# Shaping a nanobody against immunity protein 7

The target is immunity protein 7 of a bacterial polymorphic toxin system: MYEFHGWAVLRYHTHDTDFEKQEAHLKILLNFIFDIDTEKVVSIKQRNGLDSFLISGLHNHKAEYVLEIFTRIAELMPGSYGLLYIHDNEEFTDEKNNKFIVWKLARGQVIEQEDNYLSPYIPTVEDPYDKDRFD

The starting binder is a 117-residue nanobody: EVQLVESGGGLVQPGGSLTLSCAASGFTFSTYDMAWYRQAPGKKRELVAYITSKGTPVYMKSVKGRFTISRDNAKNSVYLQMNSLRAEDTAVYYCAASEDTTYFSYWGQGTLVTVSS

The two are predicted to dock like this:
Amino acid sequence: MYEFHGWAVLRYHTHDTDFEKQEAHLKILLNFIFDIDTEKVVSIKQRNGLDSFLISGLHNHKAEYVLEIFTRIAELMPGSYGLLYIHDNEEFTDEKNNKFIVWKLARGQVIEQEDNYLSPYIPTVEDPYDKDRFD
Amino acid sequence: EVQLVESGGGLVQPGGSLTLSCAASGFTFSTYDMAWYRQAPGKKRELVAYITSKGTPVYMKSVKGRFTISRDNAKNSVYLQMNSLRAEDTAVYYCAASEDTTYFSYWGQGTLVTVSS
């Protein structure tokens, strides 16, 4: 299972927005997202001058398009910032399959980070298996 | 009937220059965003450069500083000036048009650019 949760503020610049640049780059990003997001896991909202990006879902196997979207945001909208949390229980090592991997979007880059909040996955957010559990 | 017709492709040496043209007909050109895409053999079609109906350009990182997109609404045409060409720029180049939507409604048939010594 490949679980992902992410958010970003979409900006061409970190401040002093050039409206025409923001609009043009956002149109390109939306076109890319429309083409690649066949499962409709992305939501974009434009409120009070803020362009907000949300992504979440669960796939049976690793979905490389999820990180590819964040890479395209970094390229097209280098003033953007946000986080992407991924948990993949099919990771090669037991250590990695019991963690969230965090991808930090900032300054035109997407950089892998350690998760200090919700990892280890068991027991922080999930119980160990117990065959005698009654709920 | 909508038509987008590319021209100006050819064989050029590395470091050389080419200008691609796309002549448009059958729609109100001045209200459309225009783009150049390219597709190299065995690869997905990729965006190269984009220009809004208001004339604001957007460039992909691989071509920024080397390519210039422009439009002439009086001639219903969009252009791509390609400078400092590299072997990796070898591809079929496509002109595309988008009305106030997030997708491209119209595509040309393409023009081949080959960068080889």

The site is helical. In the starting complex, binder Leu47, Tyr50, Thr52 and Val58 cover a patch formed by target Ala24, His25 and Ile28. Binder Asp33 forms a salt bridge with target Lys27, and binder Tyr37 hydrogen-bonds to target Asn31. The CDR3 loop lies against target Leu30, Asn31 and Phe34.

Numbering is sequential along each chain, and residues belong to the binder unless labelled as the target's. All structures and effects on binding are computational predictions, not measurements.

## Design 1: S98I

Binding with S98I is predicted to improve greatly. Ser98, in CDR3, has no stable partner, whereas isoleucine rests against target Asn31, probably filling space that serine leaves empty. Lys54 also gains a salt bridge to target Glu23, and Tyr103 reaches target Lys27 and Leu30, although hydrogen bonds from Thr56, Lys61 and Thr102 are lost. This design becomes the baseline, the best so far, on which further mutations are made.

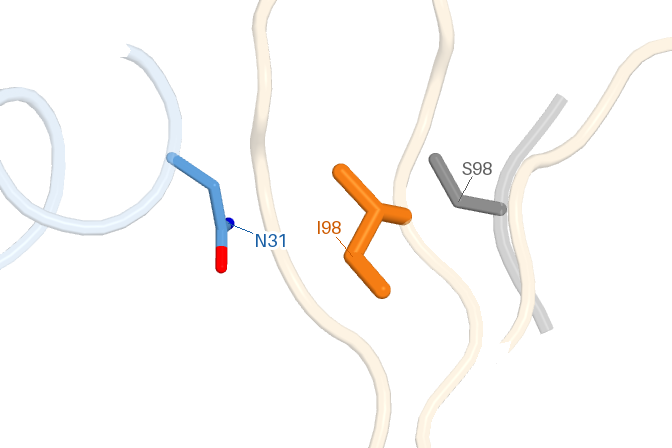
S98I beside target Asn31, with the old side chain gray, the new one orange and the target's residues blue. Here and below, any dashes link polar atoms that lie close in one sampled model; the text counts only contacts that most of the models share.

## Design 2: V58S

The mutation V58S sends predicted affinity sharply down. Val58, in CDR2, sits against target Ala24, His25 and Ile28; with serine, the nanobody cannot be placed reliably. A small polar group is presumably poor cover for this largely nonpolar patch. Valine stays.

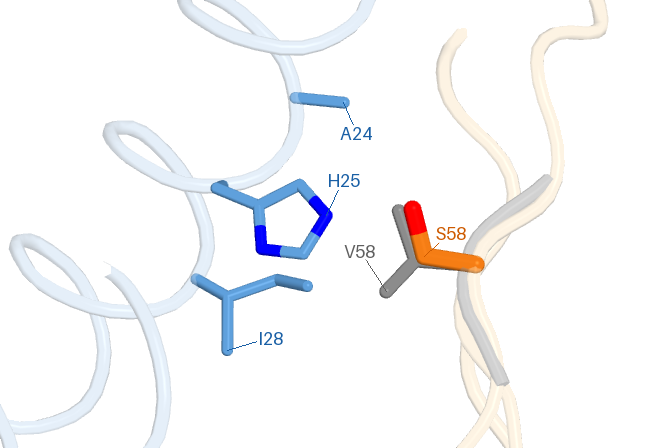
V58S laid onto the baseline pose, with target Ala24, His25 and Ile28.

## Design 3: T52I, D100E, T102I and F104T

The expected outcome of T52I, D100E, T102I and F104T is a large loss of engagement. Position 52 still meets target Ala24, but Glu100 lacks the salt bridge from Asp100 to target Lys27, and positions 102 and 104 leave target Phe34. Tyr103 and Ser105 lose hydrogen bonds to target Asn31. CDR3 appears to loosen, though no single mutation can be blamed, and none is kept.

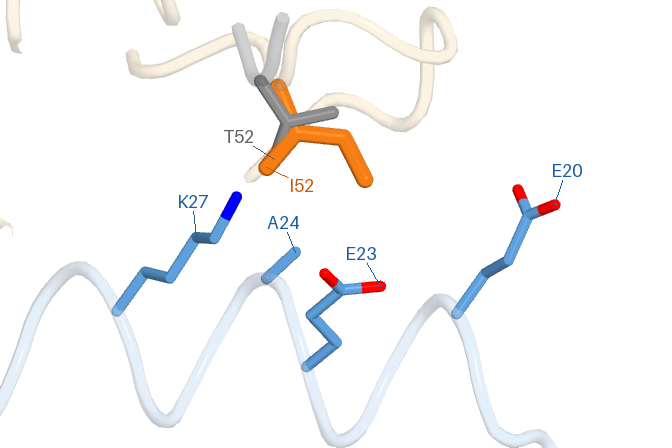
T52I with target Glu20, Glu23, Ala24 and Lys27.

## Design 4: Y103Q

Variant Y103Q has much lower computed affinity than the baseline. Tyr103, in CDR3, spans target Lys27, Leu30, Asn31 and Phe34 and makes a backbone hydrogen bond to that asparagine. Glutamine retains only the packing against target Asn31 and Phe34, suggesting that a slender polar chain cannot replace a broad ring. The baseline stands.

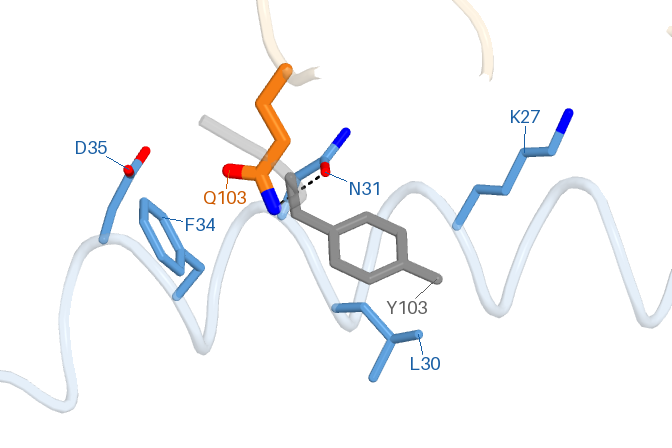
Y103Q with target Lys27, Leu30, Asn31, Phe34 and Asp35.

## Design 5: Y103H

Modelled binding with Y103H worsens. Histidine contacts target Leu30, Asn31 and Phe34 and hydrogen-bonds to the asparagine, but misses target Lys27. Lys54, Ile98 and Phe104 also lose contacts. The smaller, more polar ring seems only a partial substitute, so tyrosine remains.

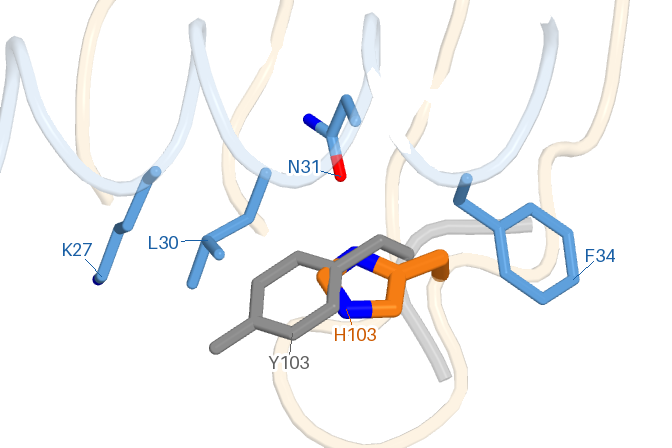
Y103H with target Lys27, Leu30, Asn31 and Phe34.

## Design 6: F104R

F104R moves predicted affinity up. At this CDR3 position, arginine lies against target Phe34 as phenylalanine does, while Tyr103 loses its contact with that ring. A cation can interact favorably with an aromatic face, but the contacts alone do not explain the gain. Arg104 joins Ile98 in the baseline.

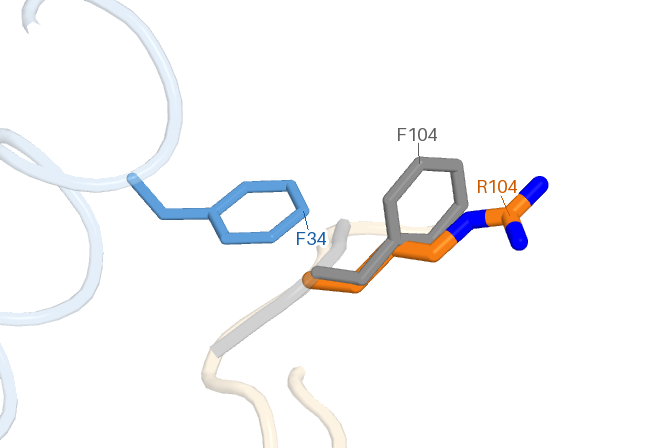
F104R beside target Phe34.

## Design 7: S53D

For S53D, the computed outcome is essentially unchanged engagement. Ser53, in CDR2, only grazes target Lys27, whereas aspartate forms a salt bridge with it. That lysine already pairs with Asp33, so a second charge may do little more than repay the cost of shedding water. The baseline is unchanged.

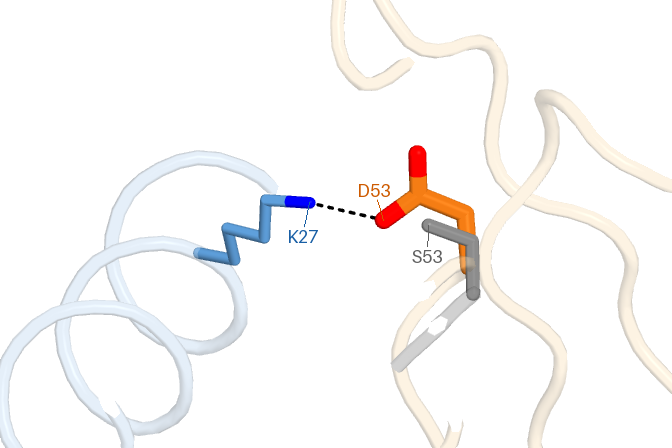
S53D beside target Lys27.

## Design 8: Y50W

Variant Y50W is similar to the baseline in predicted affinity. Tyr50, in CDR2, leans on target Lys27 and Ile28. Tryptophan keeps both and adds target Asn31, but Thr56 parts from target Ala24. The gain and loss may cancel, and tyrosine is retained.

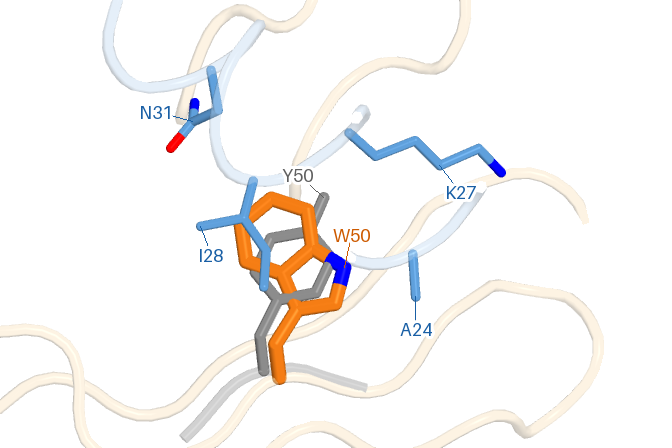
Y50W with target Ala24, Lys27, Ile28 and Asn31.

## Design 9: D100N

Binding with D100N is expected to hold about level. In the current baseline, Asp100 in CDR3 has no lasting contact with the target. Asparagine adds a hydrogen bond to target Lys27, perhaps merely replacing one to water. The mutation is not carried forward.

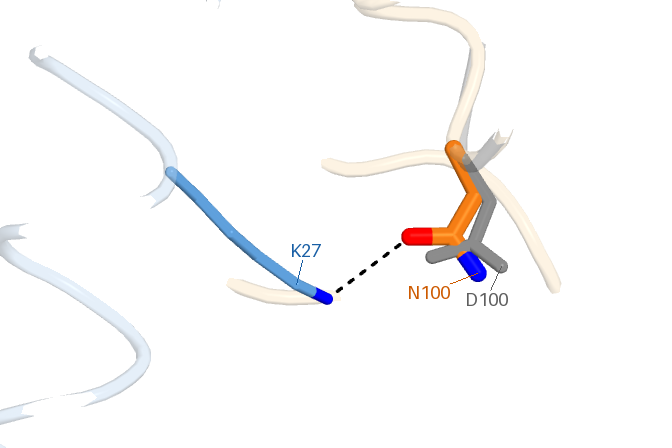
D100N beside target Lys27.

## Design 10: I98L

With I98L, computed affinity falls steeply. Isoleucine sits against target Asn31, but leucine only brushes it. Tyr37 loses its hydrogen bond to the same residue, Tyr50 leaves target Lys27, and the bridge from Lys54 to target Glu23 breaks. Since the two side chains are isomers, the position of the branch probably matters. Ile98 stays.

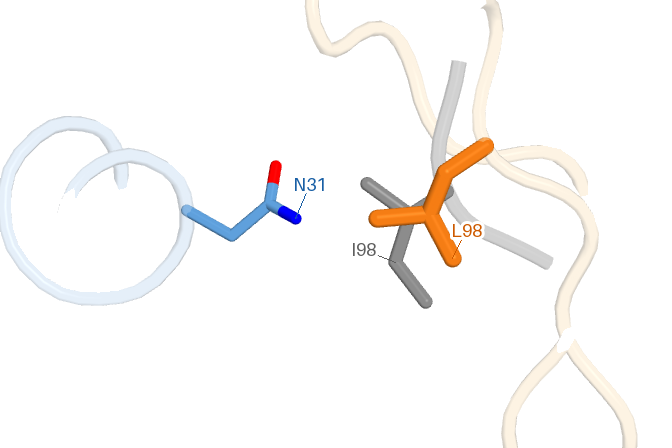
I98L beside target Asn31.

## Design 11: D33F, K54I, D100G and Y103S

The predicted result of D33F, K54I, D100G and Y103S is a large loss of engagement, and no dependable bound arrangement emerges. The mutations remove the charges that pair with target Lys27 and Glu23, along with the ring covering target Lys27, Leu30 and Asn31. Glycine may also make CDR3 more flexible. These effects cannot be separated, and the set is dropped.

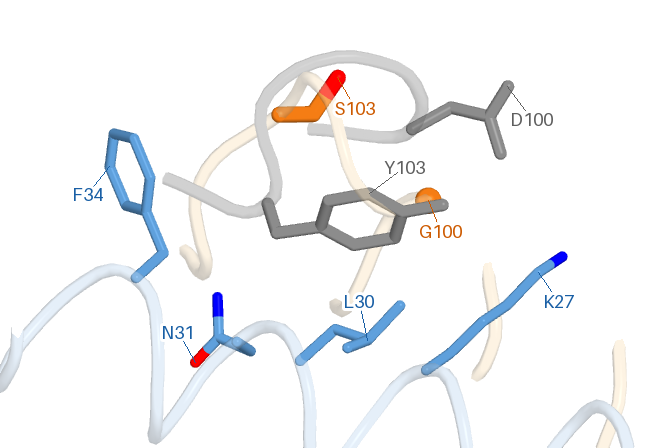
Y103S and D100G with target Lys27, Leu30, Asn31 and Phe34.

## Design 12: V58Y

Variant V58Y has far lower modelled affinity than the baseline. Tyrosine keeps target His25 and Ile28 but trades target Ala24 for target Leu76. Leu47 comes away from target Ile28, and Tyr50 from target Lys27. Together with V58S, this suggests a need for a compact nonpolar side chain, and valine is kept.

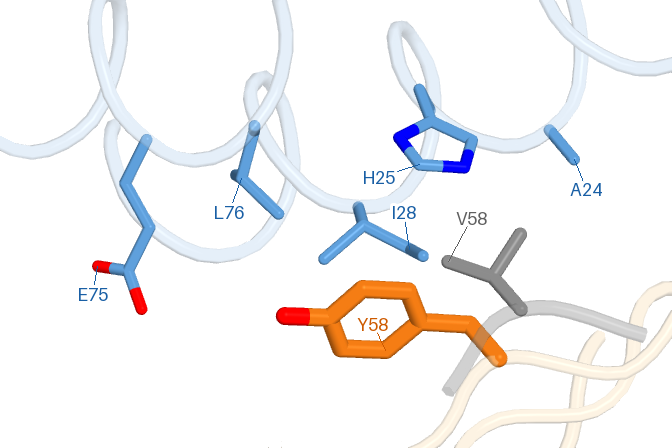
V58Y with target Ala24, His25, Ile28, Glu75 and Leu76.

## Design 13: S53D, E99D, D100T and Y103F

Binding with S53D, E99D, D100T and Y103F is predicted to improve. Around target Lys27, Asp53 adds a salt bridge, Thr100 makes a glancing contact and Asp33 gains packing. Position 99 still has no steady partner. Phe103 preserves the tyrosine's contacts, so the hydroxyl appears dispensable. S53D alone makes little difference, which points to the other mutations or to the combination. All four enter the baseline.

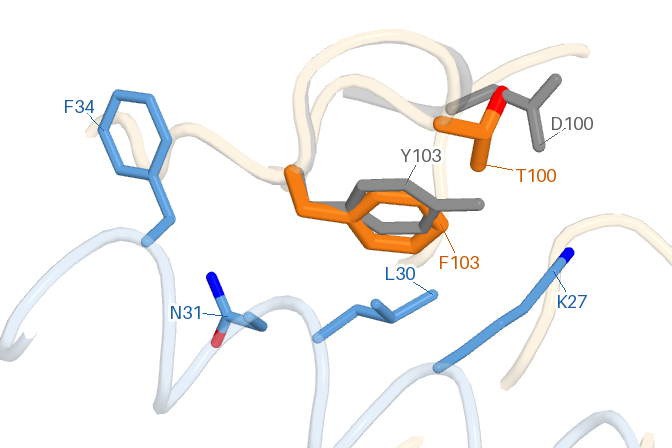
Y103F and D100T with target Lys27, Leu30, Asn31 and Phe34.

## Design 14: D53T, T102I, F103R and R104F

Together, D53T, T102I, F103R and R104F bring expected affinity far down. Thr53 loses the bridge to target Lys27. Arg103 gives up target Lys27, Leu30 and Asn31 for target Phe34, which positions 102 and 104 no longer hold. The nanobody shifts, and Asp33, Tyr37 and Tyr50 lose contacts. Removing the ring at 103 plausibly contributes, but its effect is not isolated. The baseline stands.

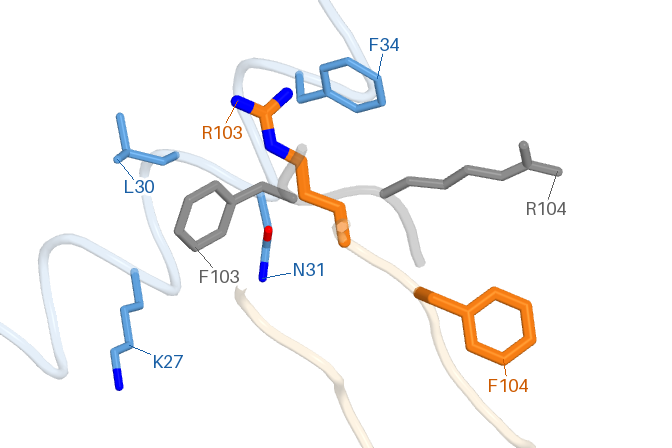
F103R and R104F with target Lys27, Leu30, Asn31 and Phe34.

## Design 15: I98L

The computed outcome of I98L on the present baseline is a loss of engagement, though a smaller one than in design 10. Leucine now maintains packing against target Asn31, while Thr100 and Phe103 gain contacts. However, Asp53 and Lys54 lose their salt bridges, and Tyr50 again leaves target Lys27. Leucine's shape seems to unsettle CDR2 in both backgrounds, so isoleucine remains.

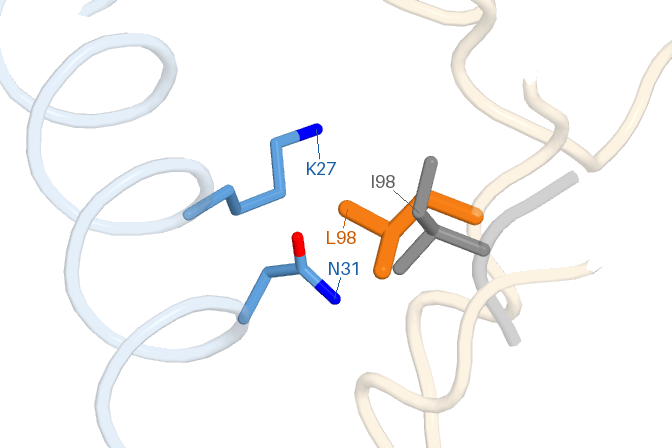
I98L with target Lys27 and Asn31.

## Design 16: T102I, F103R, R104F and S105K

The variant carrying T102I, F103R, R104F and S105K has lower predicted affinity than the baseline. Ile102 takes over the contacts of Phe103 with target Lys27 and Asn31, Arg103 moves to target Phe34, and Phe104 only skims target Asn31. Lys105 keeps a hydrogen bond to that asparagine and adds a salt bridge to target Asp35. These gains apparently fail to offset the lost cover of target Leu30 and lost contacts from Asp33, Tyr37 and Tyr50. None of the mutations is kept.

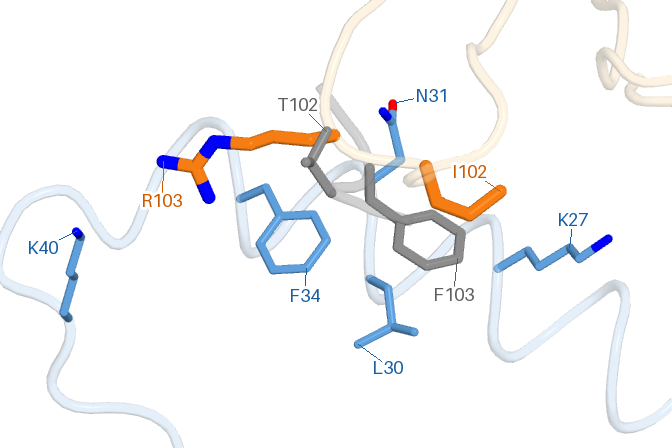
F103R and T102I with target Lys27, Leu30, Asn31, Phe34 and Lys40.

## What the target wants from a binder

Design 13 is the best overall and is predicted to bind far better than the start. It carries S53D, S98I, E99D, D100T, Y103F and F104R: EVQLVESGGGLVQPGGSLTLSCAASGFTFSTYDMAWYRQAPGKKRELVAYITDKGTPVYMKSVKGRFTISRDNAKNSVYLQMNSLRAEDTAVYYCAAIDTTTFRSYWGQGTLVTVSS

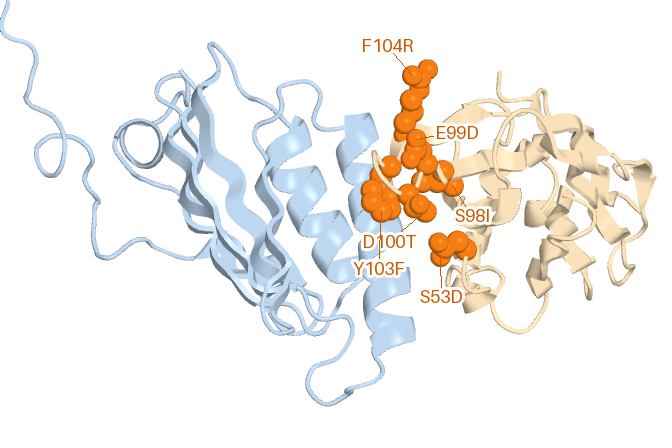
The final complex, with the target pale blue, the binder pale orange and side chains that differ from the start as orange spheres.

The predictions favor closely fitted nonpolar side chains at three positions: compact valine at 58 against target Ala24, His25 and Ile28; isoleucine at 98 against target Asn31; and phenylalanine or tyrosine at 103 across target Lys27, Leu30 and Asn31. Arginine is preferred to phenylalanine at 104, beside target Phe34, while position 50 accepts either tyrosine or tryptophan.

Polar contacts complete the favored interface. Asp33 and Asp53 pair with target Lys27, Lys54 pairs with target Glu23, and Tyr37 and Ser105 hydrogen-bond to target Asn31. An extra polar partner for target Lys27, however, brings no clear predicted gain by itself.

The predictions argue against serine or tyrosine at 58, leucine at 98, and glutamine or histidine at 103. They also disfavor CDR3 rearrangements that win new contacts at the expense of the established ones around target Lys27 and Asn31.